# A helical minibinder against the CRISPR protein Csm2

## The site

A tyrosine on the helical surface of Csm2, a bacterial CRISPR system Cms protein, offered both an aromatic ring and a hydroxyl group to a 72-residue minibinder. Beside it ran a strip of nonpolar side chains bordered by lysines and arginines. All structures and outcomes described here came from structure prediction, and none was measured in a laboratory.

Target sequence: MVNYFYDDEDKQKIKVTLLEGKAKTWAKSFLDKTNTGKEKPLSSTQLRKFHFEVKNLEEGLKNKLKPDVEFARVRPLLKMIKSKAAYSCRTPGKDRKIPESFKKYIDEMIDNVHDYSDFKAFALCFEAVVGYFYGEGGK

Starting binder: MSVEEFFEEQLKRLEEKSGIPRDELRDFLFRIFMDMLEDSGDEEGPMEFMEENMDELLDILIELREVEEEYQ

Here is the predicted structure of the unmutated complex.
């Protein structure tokens, strides 16, 4: 709960499994075809769209000495990313733009971002997931 | 319902609910609408989604306004 992204209360040790095993498992779930005929796997275009939004928010962080202020600016924009994922996942079947697994990932990660440190960890975790996505044959 | 009719209906509702000036509400909602339109290519999808989720979208705008005031 309190430490979704970190092994410690001081938020200095990101949970390694979020960068490795879990990241790979998430990436595989975006490409999973066991929902045969129900939805398309995540496209690289859609993945890059969402990843770019997160990276843009991260690049907009200006004053690392005022993390509470910087996070206050990011928080509503993270909520907008969730809204965009919900929109992209709204259509049932093969017309769905992103699979439910990716919406679930976005929702779970952002729901657990409560401060500046969590956001930085999320950005790193998302980057790891992107790497595994391409490693698992994502296109 | 036309896009113009949709916006007039929602802007009236949101202005009454929030007190936020119509021009600011219009700018915010229009940016969301255009982003979703570019993604889908169809006007009905964005309007339906925005109407169904308008309270959440308004809450986001209110938070953005609060953050902007704090930095001033």
């Amino acid at each position: 709960m309190v430490n979704y992204f970190y092994d410690d209360e001081d938020k200095q040790k990101i949970k390694v499994t979020l960068l490795e095993g879990k990241a790979k498992t998430w990436a595989k779930s975006f490409l999973d075809k066991t929902n045969t005929g129900k939805e398309k796997p995540l496209s690289s275009t859609q993945l890059r769209k969402f990843h770019f939004e997160v990276k843009n928010l991260e690049e907009g962080l200006k004053n690392k000495l005022k993390p509470d202020v910087e996070f206050a600016r990011v928080r509503p924009l993270l909520k907008m990313i969730k809204s965009k994922a919900a929109y992209s996942c709204r259509t049932p079947g093969k017309d769905r733009k992103i699979p439910e697994s990716f919406k679930k990932y976005i929702d779970e990660m952002i729901d657990n971002v409560h401060d500046y440190s969590d956001f930085k960890a999320f950005a790193l975790c998302f980057e790891a997931v992107v790497g595994y996505f391409y490693g698992e044959g994502g296109k | 319902m036309s896009v113009e009719e949709f916006f007039e209906e929602q802007l009236k509702r949101l202005e009454e609910k929030s007190g936020i000036p119509r021009d600011e509400l219009r700018d915010f909602l229009f940016r969301i609408f255009m982003d979703m339109l570019e993604d889908s290519g169809d006007e009905e999808g964005p309007m339906e989604f925005m109407e169904e989720n308008m309270d959440e979208l308004l809450d986001i705008l209110i938070e953005l306004r609060e953050v902007e005031e704090e930095y001033q």

In the starting complex, target Tyr87 was surrounded by binder Met36, Ser40, Pro46 and Phe49, while target Met80 lay against binder Phe28, Ile32, Leu57 and Ile60. The binder's third helix continued past target Pro76 and Leu77 to Val69. At the borders, binder Asp35, Asp39 and Glu63 paired with the target's basic side chains.

Each mutant was made from, and compared with, the best design up to that point, called the reference. The starting binder was the first reference.

## The surface around target Met80 and Tyr87

The Ile32Trp mutant, altered in the binder's second helix, was expected to be a weaker binder than the reference. Isoleucine had rested against target Met80. Tryptophan kept that contact and added a hydrogen bond to target Ser83, while binder Met36 and Ser40 gained packing on target Lys84 and Tyr87, respectively. These gains did not account for the decline, and the replacement was dropped.

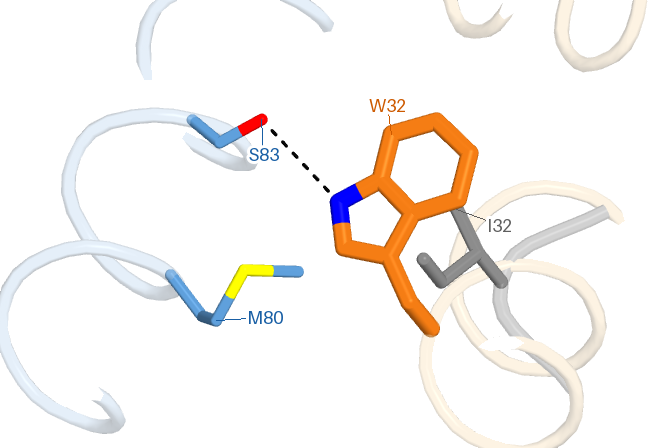
Ile32Trp near target Met80 and Ser83, with the old side chain in gray, the new one in orange and target residues in blue. Each close-up shows one of several predicted models, with close polar atoms joined by dashes; only those that persist from model to model count as bonds in the text.

Phe49Ile, in the third helix, gave what was expected to be a much weaker binder. The phenylalanine had lain against target Ala86 and Tyr87, but with isoleucine no reliable placement of the binder emerged. A shorter, branched side chain probably could not cover the same surface as the flat ring.

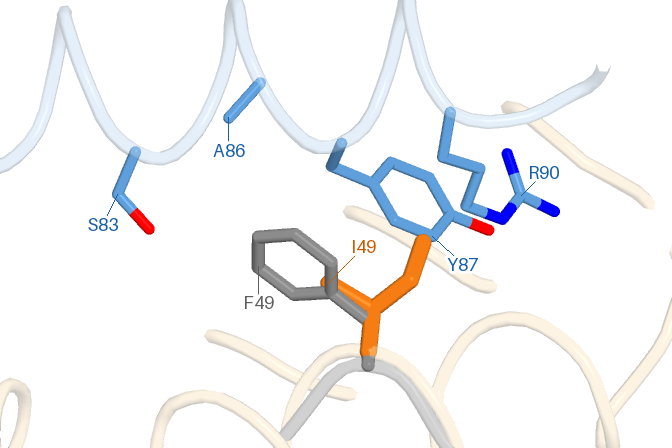
Phe49Ile, laid onto the earlier design's pose, with target Ser83, Ala86, Tyr87 and Arg90.

A much weaker binder was also expected from Phe49Met. Methionine is longer and more flexible than isoleucine, yet the binding arrangement again became uncertain. Together these mutants suggested that the surface at target Ala86 and Tyr87 called for an aromatic shape as well as hydrophobicity, and Phe49 stayed.

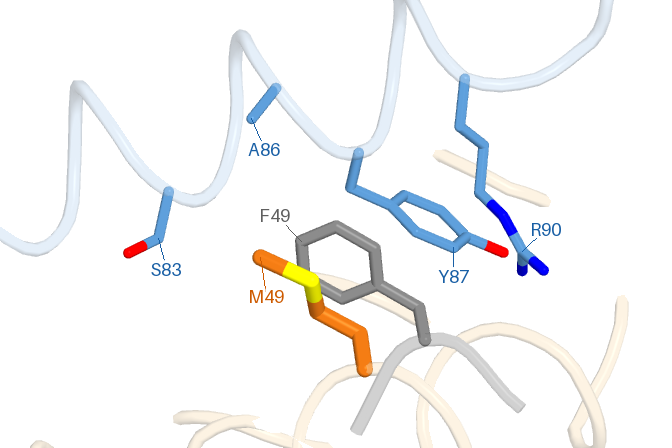
Phe49Met shown with target Ser83, Ala86, Tyr87 and Arg90.

With Gly45Trp, near the start of the third helix, the design was expected to be a weaker binder. Glycine had only grazed target Tyr87 and Arg90, whereas tryptophan settled against Arg90. However, binder Asp35 lost its salt bridge to target Lys84, Ser40 lost its hydrogen bond to target Tyr87, and Pro46 no longer packed on that ring. The added bulk may have displaced these neighbors, and glycine was retained.

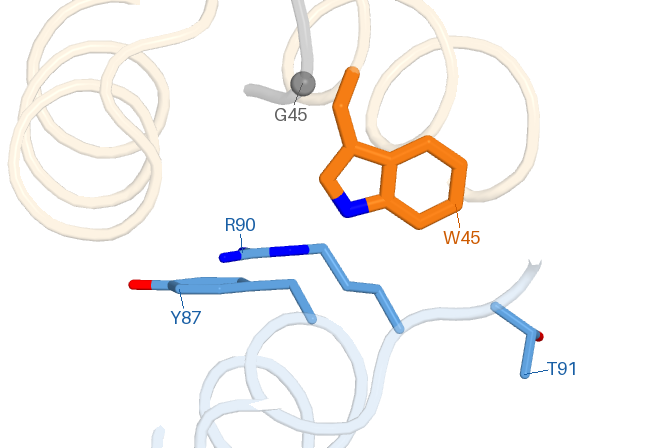
Gly45Trp shown with target Tyr87, Arg90 and Thr91.

## Along the binder's third helix

The double mutant Glu63Asp and Tyr71Met was expected to be a far weaker binder. Glu63 had formed salt bridges with target Arg75 and Lys79 and leaned on Pro76, while Tyr71 had covered target Val69 and Arg73. No dependable model of the mutant complex was obtained. Either the shorter acid or the loss of the ring could have contributed, and neither replacement was kept.

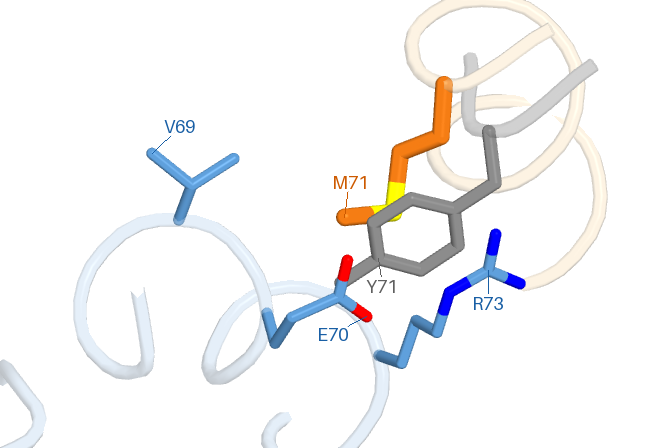
Tyr71Met shown with target Val69, Glu70 and Arg73.

Leu57Tyr produced a design expected to be a far stronger binder. Leucine had touched only target Met80. Tyrosine preserved that contact, extended over target Ser83 and formed a hydrogen bond with it. Elsewhere, binder Ser40 gained packing on target Tyr87, and Phe28 lost most of its contact with Met80. A ring tipped with a hydroxyl appeared well suited to a spot where nonpolar surface met a small polar residue. This mutant became the reference.

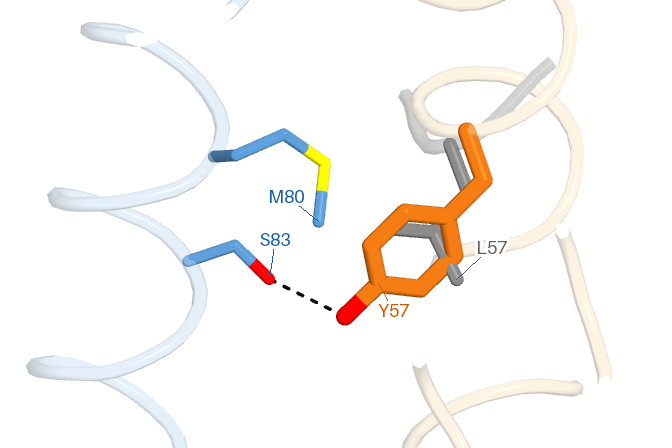
Leu57Tyr shown with target Met80 and Ser83.

## The charged borders and adjoining positions

Combining Asp35Phe with Glu63Asp was expected to yield a much weaker binder than the new reference. Phenylalanine lay against target Lys49 and Lys84 but could not form the aspartate's salt bridge to Lys84. Asp63 still reached target Pro76 and Lys79, though no longer Arg75. Binder Tyr57 also lost its packing on target Ser83, while Asp39 gained contact with target Lys97. Reduced charge pairing was a plausible cause, although the cost could not be divided between the replacements. Both were discarded.

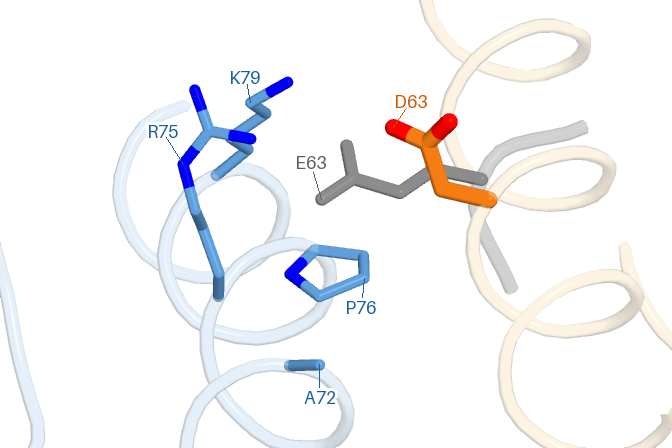
Glu63Asp shown with target Ala72, Arg75, Pro76 and Lys79.

The Phe28Leu and Asp35Asn mutant, changed twice in the second helix, was likewise expected to be a far weaker binder. Phe28 had only brushed target Met80, and leucine made no lasting contact with the target. Asparagine, similar in size to aspartate but neutral, gave up the salt bridge and scarcely reached target Lys84. Binder Tyr57 slipped off Met80, and a new backbone hydrogen bond between binder Asp39 and target Lys97 evidently did not compensate. The lost charge, altered support for Tyr57, or both may have been responsible, and the reference stood.

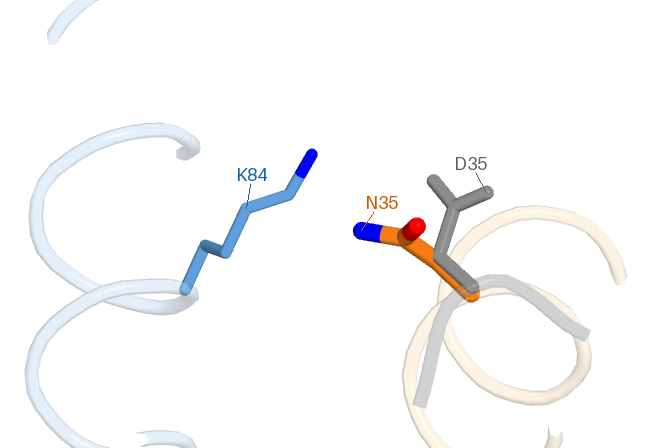
Asp35Asn shown with target Lys84.

Asp39Pro together with Phe49Ala was expected to make a much weaker binder, and the complex could not be modelled with confidence. Asp39 had formed hydrogen bonds with target Gln46 and Ser88 and a salt bridge with target Lys49. Proline can supply none of these and tends to disrupt helices. Alanine removed the ring that had covered target Ala86 and Tyr87. Because other replacements of binder Phe49 had been very costly on their own, this rejected pair revealed little about position 39.

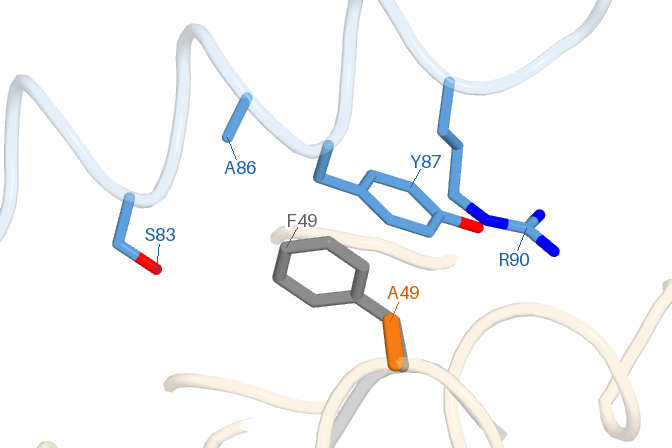
Phe49Ala shown with target Ser83, Ala86, Tyr87 and Arg90.

Glu70Leu, near the binder's C-terminus, left the expected binding strength essentially unchanged. Neither side chain made a persistent contact with the target, which probably explained the indifference to charge here. Neighboring binder Tyr71 gained a hydrogen bond to the target's own Glu70 without apparent benefit, and the replacement was not adopted.

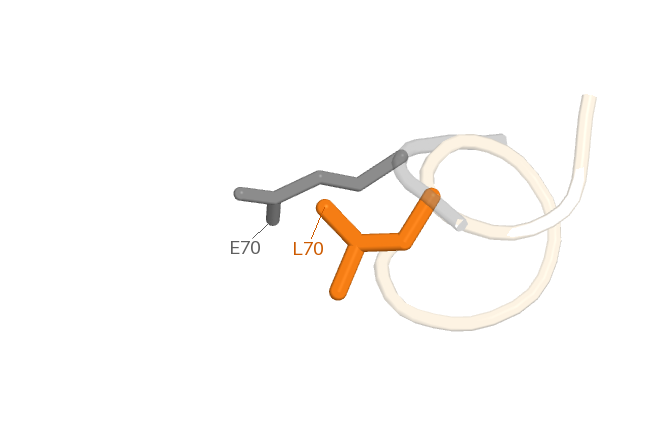
Binder Glu70Leu, with no target residue close enough to be drawn.

Pro46Ile gave a design expected to be about as strong a binder as the reference. Isoleucine rested on target Tyr87 just as proline had, suggesting that a compact nonpolar side chain sufficed. With nothing gained, proline remained.

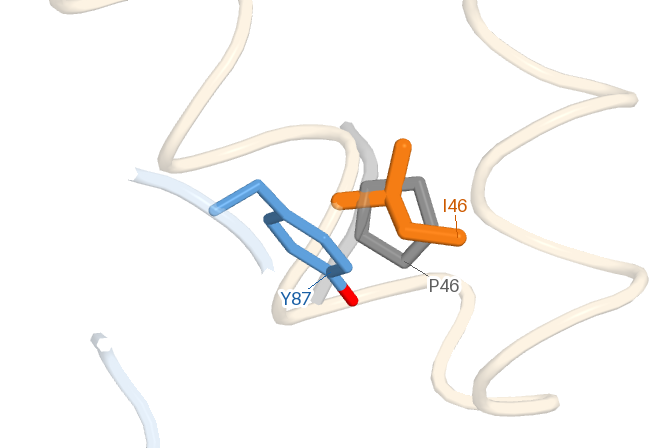
Pro46Ile shown with target Tyr87.

A far weaker binder was expected when Ser40Phe was paired with Glu63Arg, and no trustworthy binding arrangement was found. Ser40 had nestled against target Tyr87 and formed a hydrogen bond with it, a role that the bulky phenylalanine, lacking a hydroxyl, was ill equipped to fill. Arginine put a positive charge where glutamate had paired with target Arg75 and Lys79. Crowding and repulsion were both plausible, and the pair was set aside.

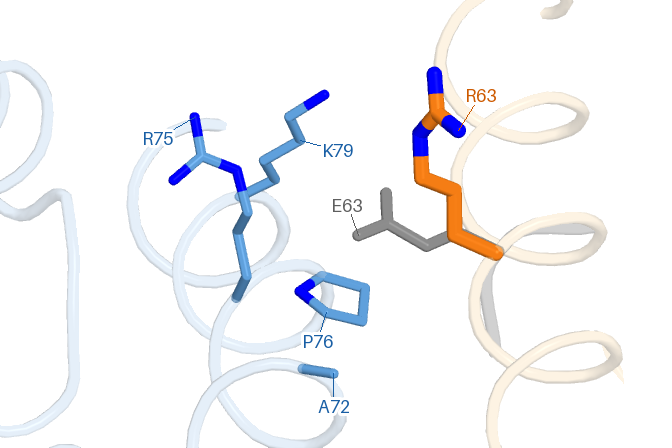
Glu63Arg shown with target Ala72, Arg75, Pro76 and Lys79.

The mutant carrying Tyr57Lys and Glu63Lys was also expected to be a much weaker binder. Its position on the target was uncertain, so new contacts could not be assigned. It lacked both the ring that had spanned target Met80 and Ser83 and the acid that had engaged target Arg75 and Lys79. Adding lysines opposite an already basic surface probably compounded these losses, and neither was carried forward.

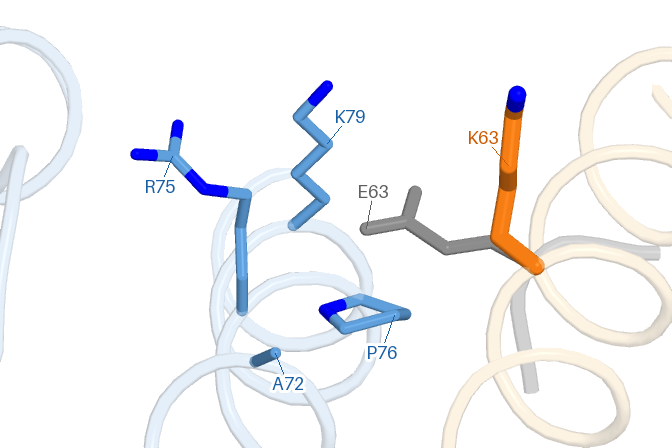
Glu63Lys shown with target Ala72, Arg75, Pro76 and Lys79.

## The end of the site near target Val69

Leu64Ile with Tyr71Lys was expected to be neither a stronger nor a weaker binder. Leu64 had touched target Pro76 and Leu77, whereas isoleucine reached only Pro76. Lysine gave up the tyrosine's contact with target Val69 and brought its charge close to target Arg73. These seemingly unfavorable changes did not explain the neutral outcome, although an exposed lysine at a helix end may have room to avoid repulsion. The reference was unchanged.

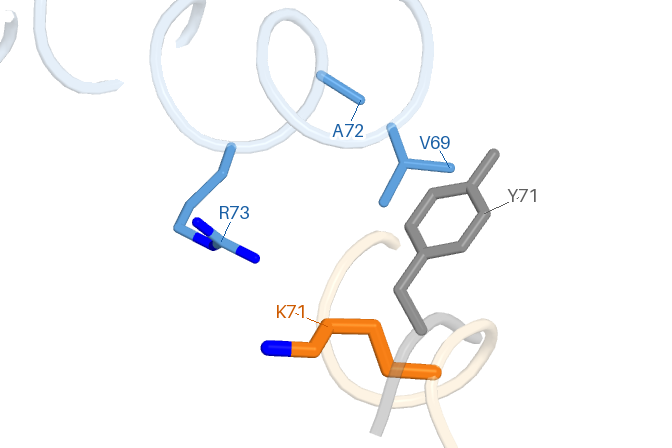
Tyr71Lys shown with target Val69, Ala72 and Arg73.

The combination of Val67Ala and Tyr71Leu was expected to be a stronger binder. Alanine maintained the valine's contacts with target Ala72 and Arg73. Leucine lay against both target Val69 and Arg73, where the reference tyrosine had touched only Val69. Smaller side chains may have let the helix end fit more closely, and both alanine and leucine favor helical structure. Neither replacement could be credited separately, and both entered the reference alongside Tyr57.

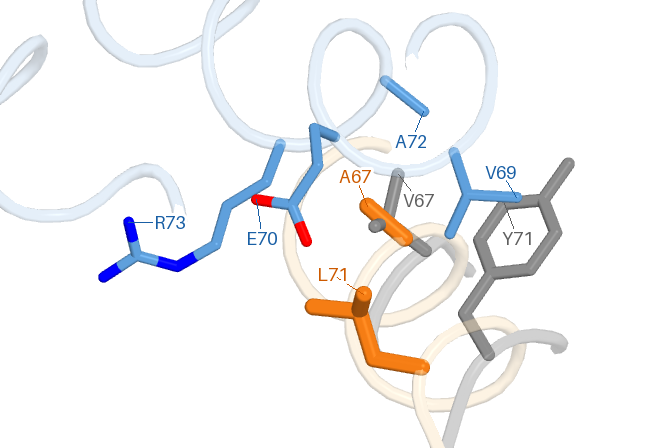
Tyr71Leu and Val67Ala shown with target Val69, Glu70, Ala72 and Arg73.

## Target Tyr87 and Met80 revisited

Gly45Asp was expected to turn this reference into a much weaker binder. Aspartate made only glancing contact with target Tyr87 and did not pair with Arg90. Instead, binder Glu44 gained a salt bridge to target Arg90 and a hydrogen bond to Thr91, and binder Leu71 gained contact with target Glu70. The contacts offered no explanation for the decline. Since tryptophan had also been unfavorable, the start of this helix may have depended on glycine's small size or backbone freedom, and Gly45 stayed.

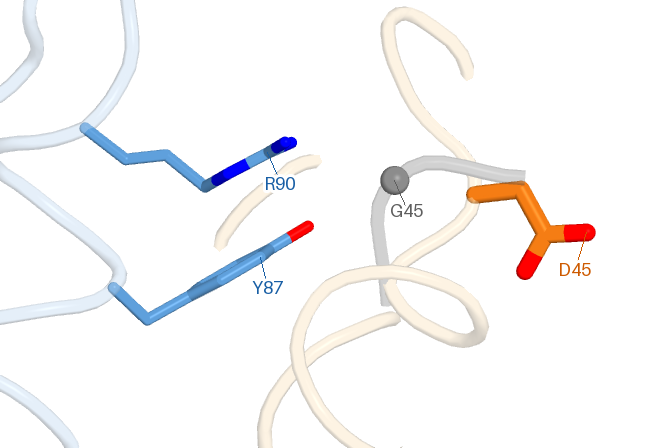
Gly45Asp shown with target Tyr87 and Arg90.

Tyr57Leu and Ala67Val, which both restored starting residues, gave a design expected to be a far weaker binder. Leucine retained contact with target Met80 but lost the packing and hydrogen bond at Ser83. Valine touched target Ala72 and Arg73 as alanine had. Binder Phe28 returned to Met80, while Leu71 lost target Val69. Given the large effect of Leu57Tyr alone, removing the tyrosine probably accounted for much of the decline. Tyr57 and Ala67 were kept.

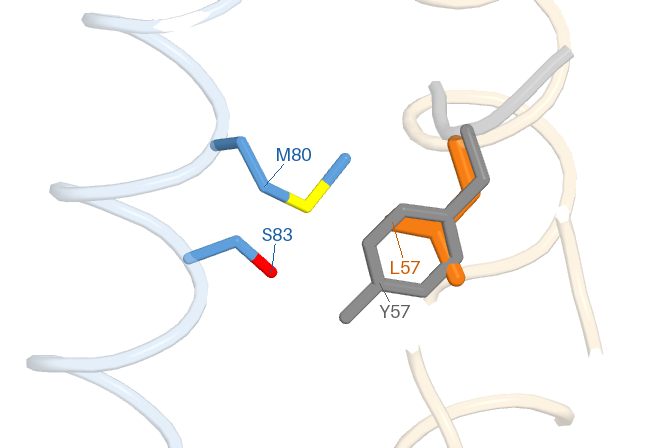
Tyr57Leu shown with target Met80 and Ser83.

For Met36Phe with Pro46Val, the expectation was a binder of about the same strength. Phenylalanine preserved the methionine's contact with target Tyr87 and added Lys84, while valine took the proline's place against Tyr87. Binder Asp42 gained a salt bridge to target Arg90, but Tyr57 lost its packing on target Ser83. These shifts may have offset one another, and the pair was not adopted.

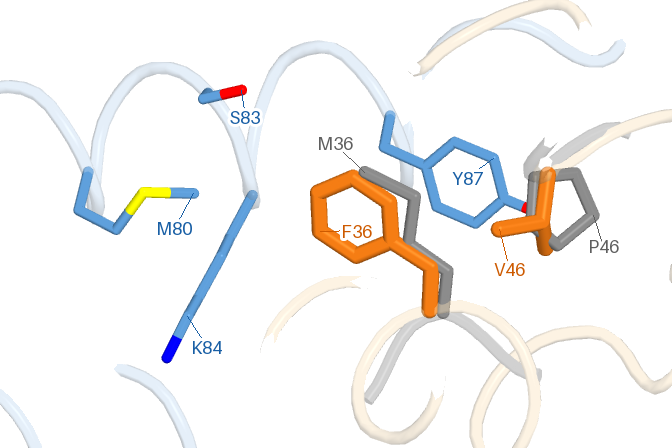
Met36Phe and Pro46Val shown with target Met80, Ser83, Lys84 and Tyr87.

## The resulting interface

The best design carried Leu57Tyr, Val67Ala and Tyr71Leu and was expected to be a far stronger binder than the starting sequence. Its interface was modelled with confidence and included a salt bridge between binder Glu68 and target Arg73 that the starting complex lacked.

Final binder: MSVEEFFEEQLKRLEEKSGIPRDELRDFLFRIFMDMLEDSGDEEGPMEFMEENMDEYLDILIELREAEEELQ

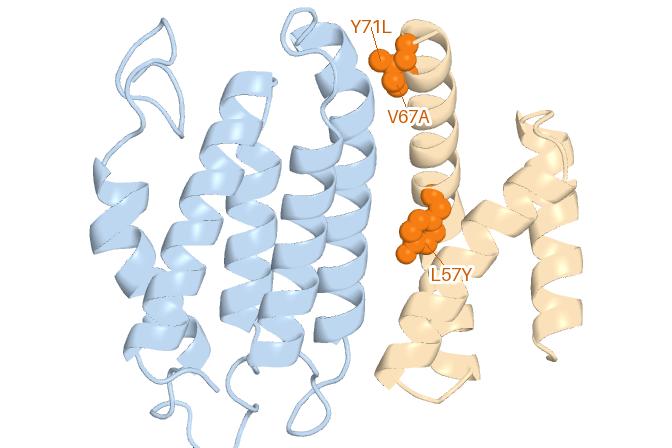
The whole final complex, with the target in pale blue, the binder in pale orange and side chains that differ from the start as orange spheres.

The predictions most clearly favored aromatic residues at binder positions 49 and 57: phenylalanine against target Ala86 and Tyr87, and tyrosine spanning target Met80 and Ser83 with a hydrogen bond to the serine. Nonpolar Ile32, Ile60 and Leu64 completed the cover over the target's strip of Met80, Pro76 and Leu77. Around target Tyr87, binder positions 36 and 46 accepted other nonpolar residues, and Ser40 supplied a small hydrogen-bonding partner. Near target Val69 and Arg73, Ala67 and Leu71 were favored as a pair.

The predictions also favored keeping acids opposite the basic borders, with binder Asp35 facing target Lys84, Asp39 facing Lys49, and Glu63 reaching Arg75 and Lys79. This evidence was less direct, because those positions were changed only in double mutants. The replacements to avoid, by the same predictions, were nonaromatic residues at binder position 49, tryptophan at 32, tryptophan or aspartate in place of Gly45, and probably a shortened or positive side chain at 63. Added contacts alone did not reliably signal stronger predicted binding.